# Fitting a minibinder to a RelE/ParE toxin

How do you grip a surface where grease and charge sit side by side? Our target is a RelE/ParE family toxin from a type II toxin-antitoxin system in Enterobacterales. Its site mixes flexible methionines and aromatic rings with histidines and a glutamate, so a binder must cover nonpolar surface while satisfying polar neighbors.

The target: MACYKLTEDAREDLREIKGFSLKQFGGLVARDYLAGMRVTLQHLAEMPHMGTDEAEDLLPGVWSFPYMSHAIYYRVVTEGITVIGIIHQSRLPRRLLNRER

The starting 93-residue minibinder: MSSKELKEKAIELLEKFIKEIEELKKNGASKDEIKKKLKKMKKELKKIFKKLAELGMPDWKVSQAINLLKFSEENPDANFDLIKRIFEEILEQ

In silico complex, binder last:
Amino acid sequence: MACYKLTEDAREDLREIKGFSLKQFGGLVARDYLAGMRVTLQHLAEMPHMGTDEAEDLLPGVWSFPYMSHAIYYRVVTEGITVIGIIHQSRLPRRLLNRER
Amino acid sequence: MSSKELKEKAIELLEKFIKEIEELKKNGASKDEIKKKLKKMKKELKKIFKKLAELGMPDWKVSQAINLLKFSEENPDANFDLIKRIFEEILEQ
């Protein structure tokens, strides 16, 4: 069965998103945003090529997929995906260049 | 139509198109013929998801459904049983 994993850096990205969403919008909105994110990650694990191949524009082997205000960055693995970052759309994804692949 | 009726219509239409696509494949249709059918499926299902958005379907569900329709059109060899299951999950409350 296809599954997704998050790197430690991607887990930190999620913690930051949760904290920001909770402060700005409250628990109900934050919960719904994160629940939808988890569903989206599972769909990507099952169909990794729904995203955009970023090899030419960012890093070899990295794909991206938009989720609301964020972009999900991930690598395709044998039975799913490894999420390497979840970056707000207003930011450049250069943080990924120093992350574990 | 209510949200429930629109969701039921979306599933019926999806099943109809998937059957048609499988029949085209079985009869040796070209990738272009299959993509044409998928384009029609995308057009019809987008109408339903736009109505569901007007009735309050969460934006991320609408976006995901649209992304899946675009992917389906570009990938006639995709696993349409899996695509159907993902649509059904998007349509659940």
């Amino acid at each position: 069965m296809a599954c997704y994993k998050l790197t430690e850096d991607a887990r930190e990205d999620l913690r930051e998103i949760k904290g920001f969403s909770l402060k700005q919008f409250g628990g109900l909105v934050a919960r719904d945003y994160l629940a939808g994110m988890r569903v989206t990650l599972q769909h990507l694990a099952e169909m990794p090529h729904m995203g955009t191949d970023e090899a030419e524009d960012l890093l070899p082997g990295v794909w991206s997929f938009p989720y609301m205000s964020h972009a999900i960055y991930y690598r395709v693995v044998t039975e799913g995906i490894t999420v390497i970052g979840i970056i707000h759309q207003s930011r450049l994804p250069r943080r990924l260049l120093n992350r574990e692949r | 139509m209510s949200s429930k009726e629109l969701k039921e219509k979306a599933i019926e239409l999806l099943e109809k198109f998937i059957k048609e696509i499988e029949e085209l494949k079985k009869n040796g249709a070209s990738k272009d013929e299959i993509k044409k059918k998928l384009k029609k499926m995308k057009k019809e299902l987008k109408k339903i998801f736009k109505k569901l958005a007007e009735l309050g379907m969460p934006d991320w569900k609408v976006s995901q459904a649209i992304n899946l329709l675009k992917f389906s059109e570009e990938n006639p060899d995709a696993n349409f049983d899996l695509i159907k299951r993902i649509f059904e999950e998007i349509l659940e409350q």

All structures here, and all verdicts on whether binding rises, falls or holds, come from computation rather than measurement.

The binder presents helices 3 and 4 to the site. Every edit is in the binder, and we compare each mutant with the reference, our best design so far.

## 1. F71N+R85H

F71N+R85H sharply reduces predicted target engagement. In the reference, F71 on helix 3 lies against target M47, H49 and M50, while R85 on helix 4 forms a salt bridge with target E46. Asparagine is small and polar, and histidine short and mostly neutral, so both interactions plausibly suffer. The mutant has no reliable pose to inspect.

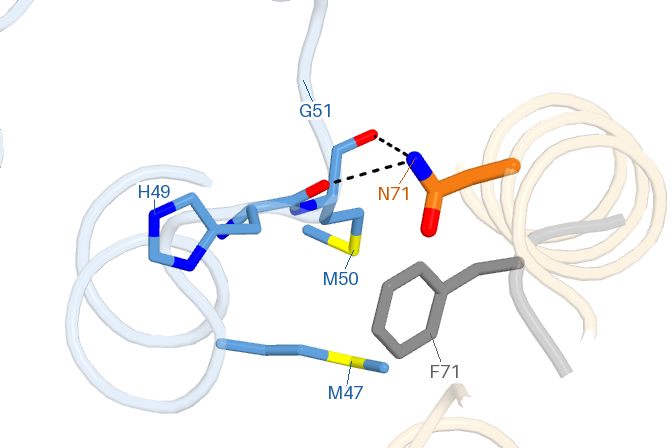
F71N near target M47, H49 and M50, with the old side chain gray, the new one orange and target residues blue. Each close-up shows one of several predicted models, with close polar atoms joined by dashes; only those that persist from model to model count as bonds in the text.

## 2. I83V+E89Q

I83V+E89Q is expected to weaken the complex. On helix 4, V83 still touches target M47. Q89 keeps the hydrogen bond to target H43 and removes a negative charge near target E46. That sounds helpful, so the contacts don't explain the loss.

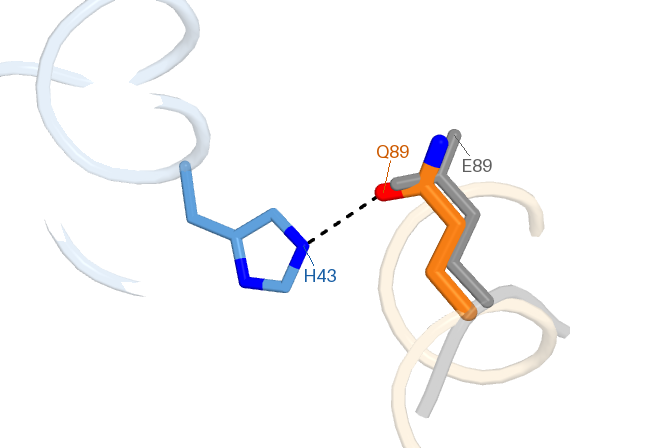
E89Q beside target H43.

## 3. Q64S+R85Y

Adding Q64S+R85Y should make binding weaker, by prediction. Q64, on helix 3, hydrogen-bonds to target H43 and leans on target F65. Serine may be too short for that, and tyrosine cannot supply R85's charge, though the mutant's placement is uncertain.

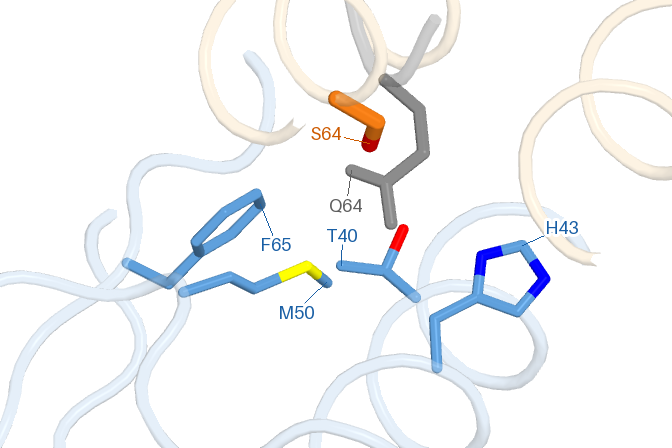
Q64S with target T40, H43, M50 and F65.

## 4. Q64K+N67R+R85N

For Q64K+N67R+R85N, the modelled interface binds worse, and no dependable pose emerges. Q64 and N67 both rest on target F65. Long, charged replacements may be costly to bury there, and N85 cannot form a salt bridge.

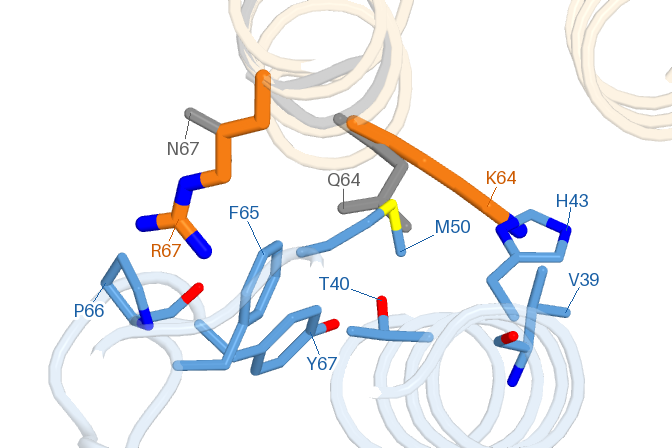
Q64K and N67R, laid onto the reference pose, near target H43 and F65.

## 5. N67F+L68F+F71W

Swap in N67F+L68F+F71W and we get a weaker predicted binder. On helix 3, F67 keeps target F65 and adds M50, while F68 settles against M50, which L68 only grazed. But W71 loses target H49, holding M47 and M50.

Elsewhere, binder Q64 gains a hydrogen bond to target T40 but leaves F65. Binder I86 leaves target M47, and binder E89 no longer sits near E46. Perhaps the added bulk shifts the whole fit.

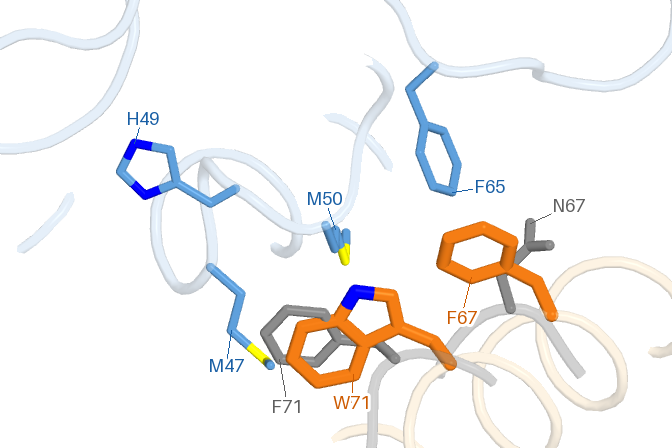
F71W and N67F with target M47, H49, M50 and F65.

## 6. L68E+I90V

With L68E+I90V, computed engagement falls far below the reference. L68 only brushes target M47 and M50, and I90, on helix 4, brushes target H43. We have no trustworthy pose, but a carboxylate beside methionines could be expensive, even where contact is light.

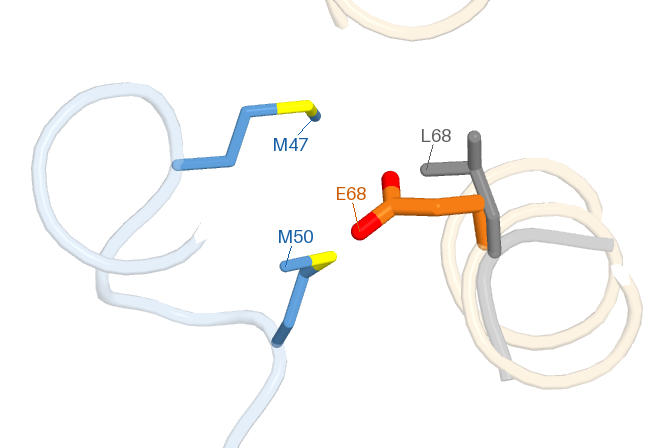
L68E, overlaid on the reference pose, beside target M47 and M50.

## 7. F71Y+R85M+I86L

F71Y+R85M+I86L is expected to loosen the complex. Y71 adds a hydroxyl at the methionine patch, M85 drops the charge, and L86 reshapes a helix 4 side chain that covers target H43 and M47. Without a firm pose, we cannot apportion blame.

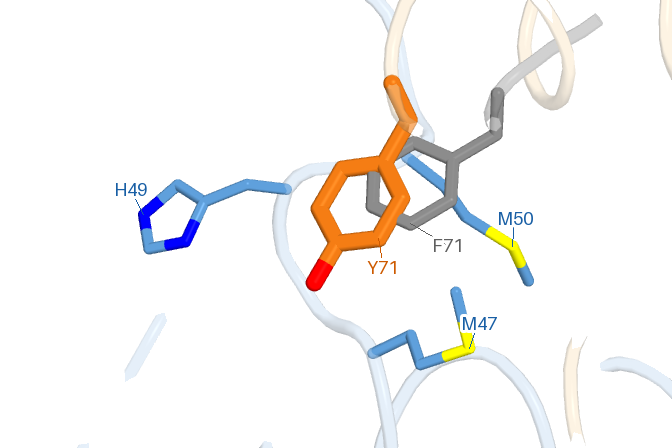
F71Y near target M47, H49 and M50.

## 8. I83M+R85H+I86Y

Adding I83M+R85H+I86Y should make binding much weaker, according to the prediction. Both isoleucines normally meet target M47. A flexible methionine and a bulky tyrosine may fit poorly, just as the salt bridge loses its arginine. The binding geometry is unresolved.

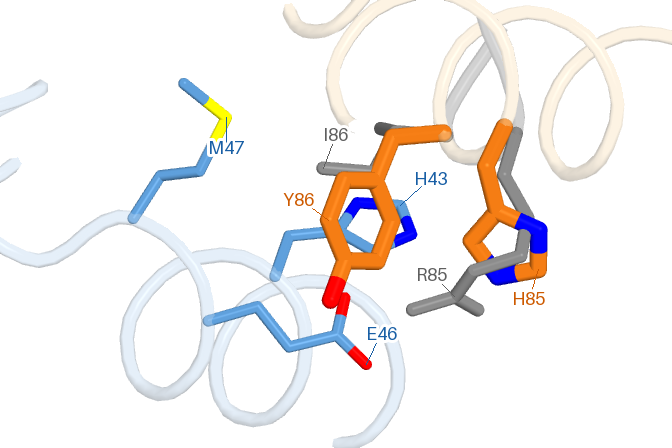
I86Y and R85H, placed on the reference pose, with target H43, E46 and M47.

## 9. I83K+R85Y

For I83K+R85Y, the interface is predicted to bind far worse, with no convincing pose. Notice where the positive charge goes: away from the position pairing with target E46, and into one touching nonpolar M47. Both moves look unfavorable.

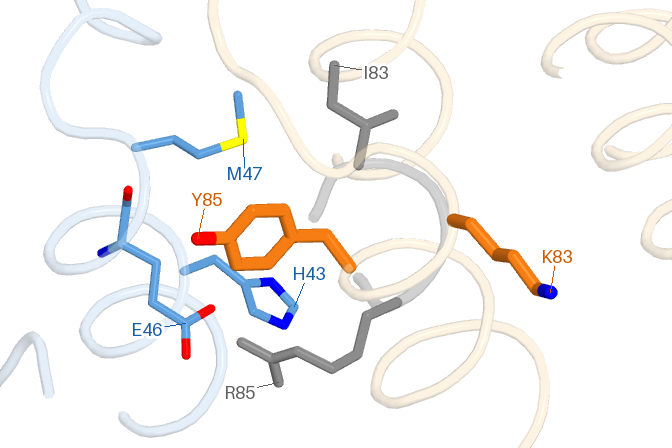
R85Y and I83K, superimposed on the reference pose, near target E46 and M47.

## 10. Q64N

Swap in Q64N and the binder ends up far stronger in the calculation. The amide stays, one methylene shorter. Its hydrogen bond moves from target H43 to T40, while contact with target F65 survives. The shorter reach apparently lets it do both at once, unlike Q64 in mutant 5. This lone edit earns the credit, and the mutant becomes the reference.

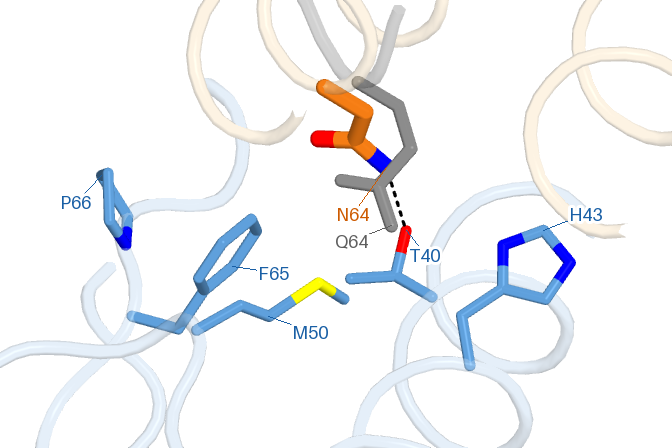
Q64N among target T40, H43 and F65.

## 11. D59S+L82A+I86S

D59S+L82A+I86S greatly reduces predicted engagement. In the new reference, D59 on helix 3 touches target M68. On helix 4, L82 covers target E46 and M47, and I86 covers H43. Shrinking them all probably strips away packing, though the mutant cannot be placed reliably.

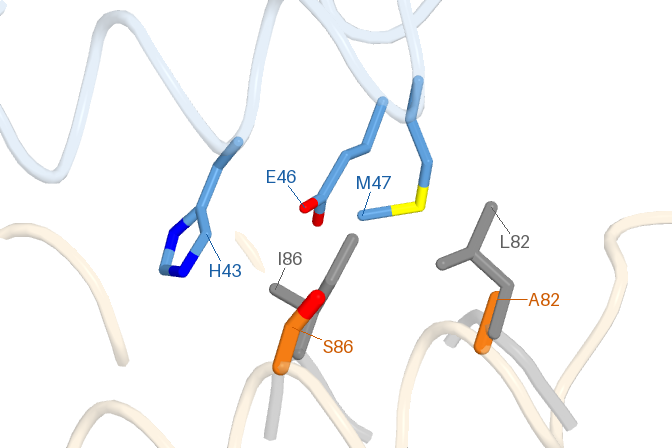
I86S and L82A with target H43, E46 and M47.

## 12. F71Y+R85Y+I86F

F71Y+R85Y+I86F is expected to weaken the complex substantially. F86 spreads from target H43 onto E46, M47 and M50. Yet Y71 loses target H49, and Y85 merely skims E46, with the salt bridge gone. Binder N64 also leaves target F65, while binder E89 is no longer near E46. Broader contact at one position apparently cannot repay the losses.

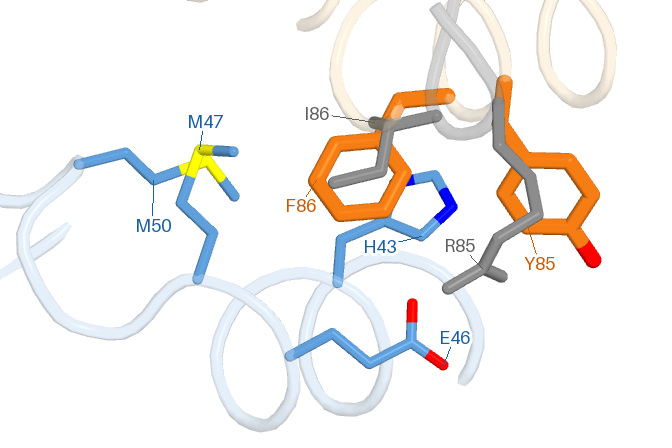
I86F and R85Y against target H43, E46, M47 and M50.

## 13. D59L+W60Q

Adding D59L+W60Q should make predicted binding much weaker. W60, on helix 3, spans target G36, V39, Y67 and M68. Glycine leaves room for a broad ring, which glutamine probably cannot fill. L59 also replaces a charged residue touching target M68. No credible pose results.

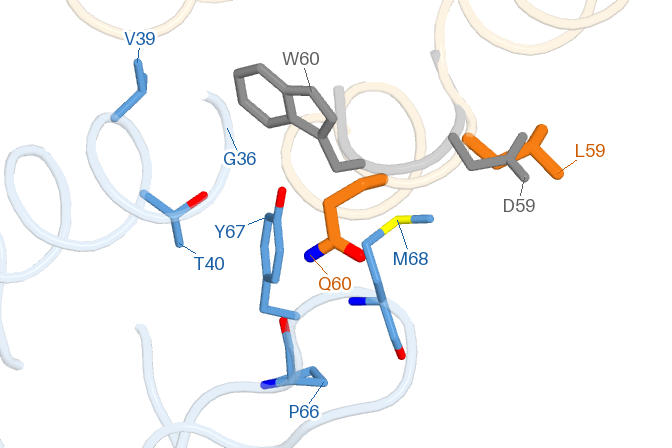
W60Q and D59L, laid onto the reference pose, near target G36, V39, Y67 and M68.

## 14. N67H+L82V+E89D

For N67H+L82V+E89D, the modelled interface binds better. H67 keeps target F65 and extends to P66, a plausible match of ring against ring. V82 preserves contact with target E46 and M47. The shorter D89 still hydrogen-bonds to target H43, but its charge no longer sits close to E46. Any of these could help, and all three enter the reference.

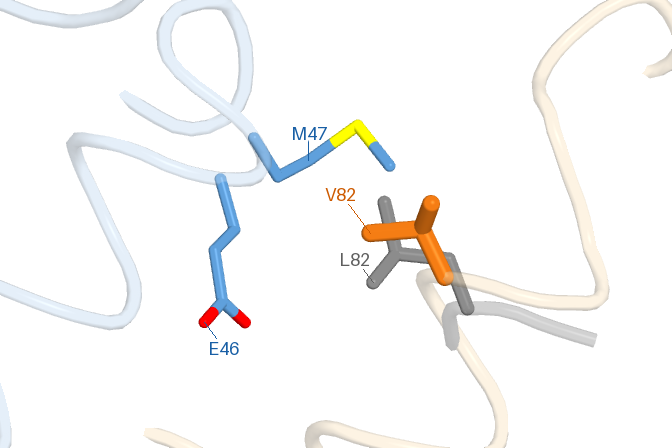
L82V beside target E46 and M47.

## 15. H67N+I86R+Q93E

Swap in H67N+I86R+Q93E and the binder is predicted to end up far weaker. We remove the ring touching target F65 and P66, put a long cation where I86 meets target H43, and charge the terminal loop residue touching target V39. Each could hurt, and the pose is too uncertain to say more.

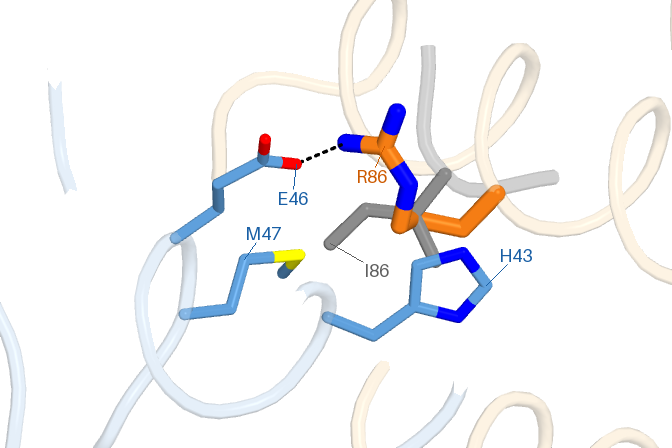
I86R near target H43, E46 and M47.

## 16. W60L+N64L

W60L+N64L leaves computed engagement far below the reference, without a settled pose. Leucine is hydrophobic, but lacks W60's broad face and cannot make N64's hydrogen bond to target T40. Grease alone seems insufficient.

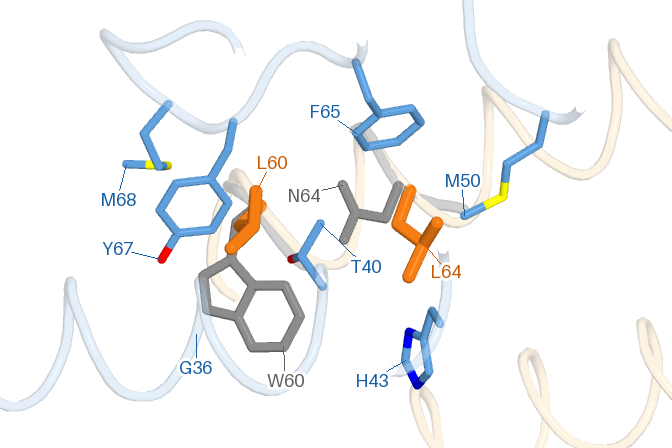
W60L and N64L, overlaid on the reference pose, with target G36, T40, F65 and Y67.

## 17. L68V+E74K

L68V+E74K is expected to strengthen the complex. On helix 3, L68 only grazes target M50, whereas V68 nestles against M47. Binder I86 regains target M47 and binder I90 now rests on H43, although binder D59 leaves target M68. The smaller valine may let the helices seat more closely. Position 74, also on helix 3, has no steady target contact before or after, but its charge reversal could still contribute. We keep both edits.

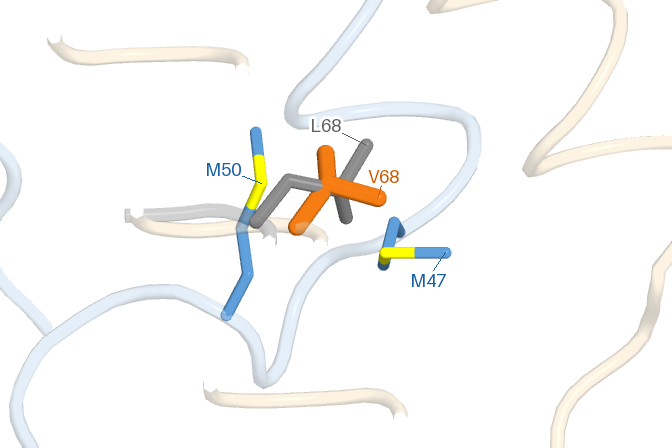
L68V beside target M47 and M50.

## What this target wants

Our best design carries Q64N+N67H+L68V+E74K+L82V+E89D. It has a confidently modelled interface and is predicted to bind far better than the start.

Its sequence: MSSKELKEKAIELLEKFIKEIEELKKNGASKDEIKKKLKKMKKELKKIFKKLAELGMPDWKVSNAIHVLKFSEKNPDANFDVIKRIFEDILEQ

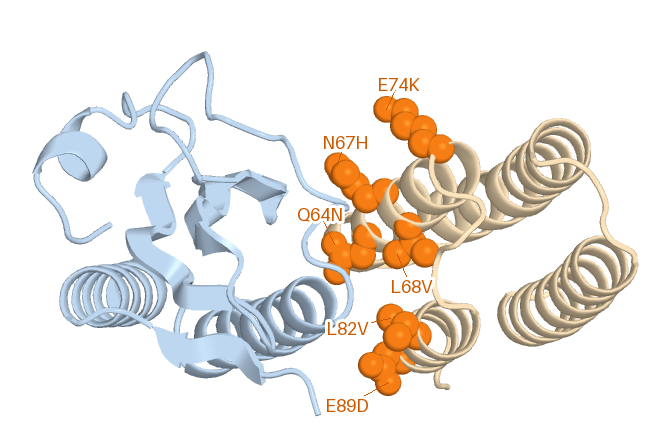
The final complex, with the target pale blue, the binder pale orange and side chains that differ from the start as orange spheres.

On helix 3, the predictions favor a broad aromatic, W60, over target G36, V39, Y67 and M68, and F71 across target M47, H49 and M50. Between them, they favor a short amide, N64, bonding to target T40 while touching F65, and a modest ring, H67, against target F65 and P66.

Around target H43, E46 and M47, they favor compact, branched hydrophobes: binder V68, V82, I83, I86 and I90. Binder R85 supplies the countercharge to E46, and the short D89 bonds to H43 without crowding that glutamate.

The predictions argue against charges facing the methionines, piling up aromatic bulk, and replacing W60, F71 or R85. Only Q64N is tested alone, so the other preferences are inferences from combinations. What they favor overall is keeping the aromatic anchors and the salt bridge, then tuning the reach and shape of the side chains around them.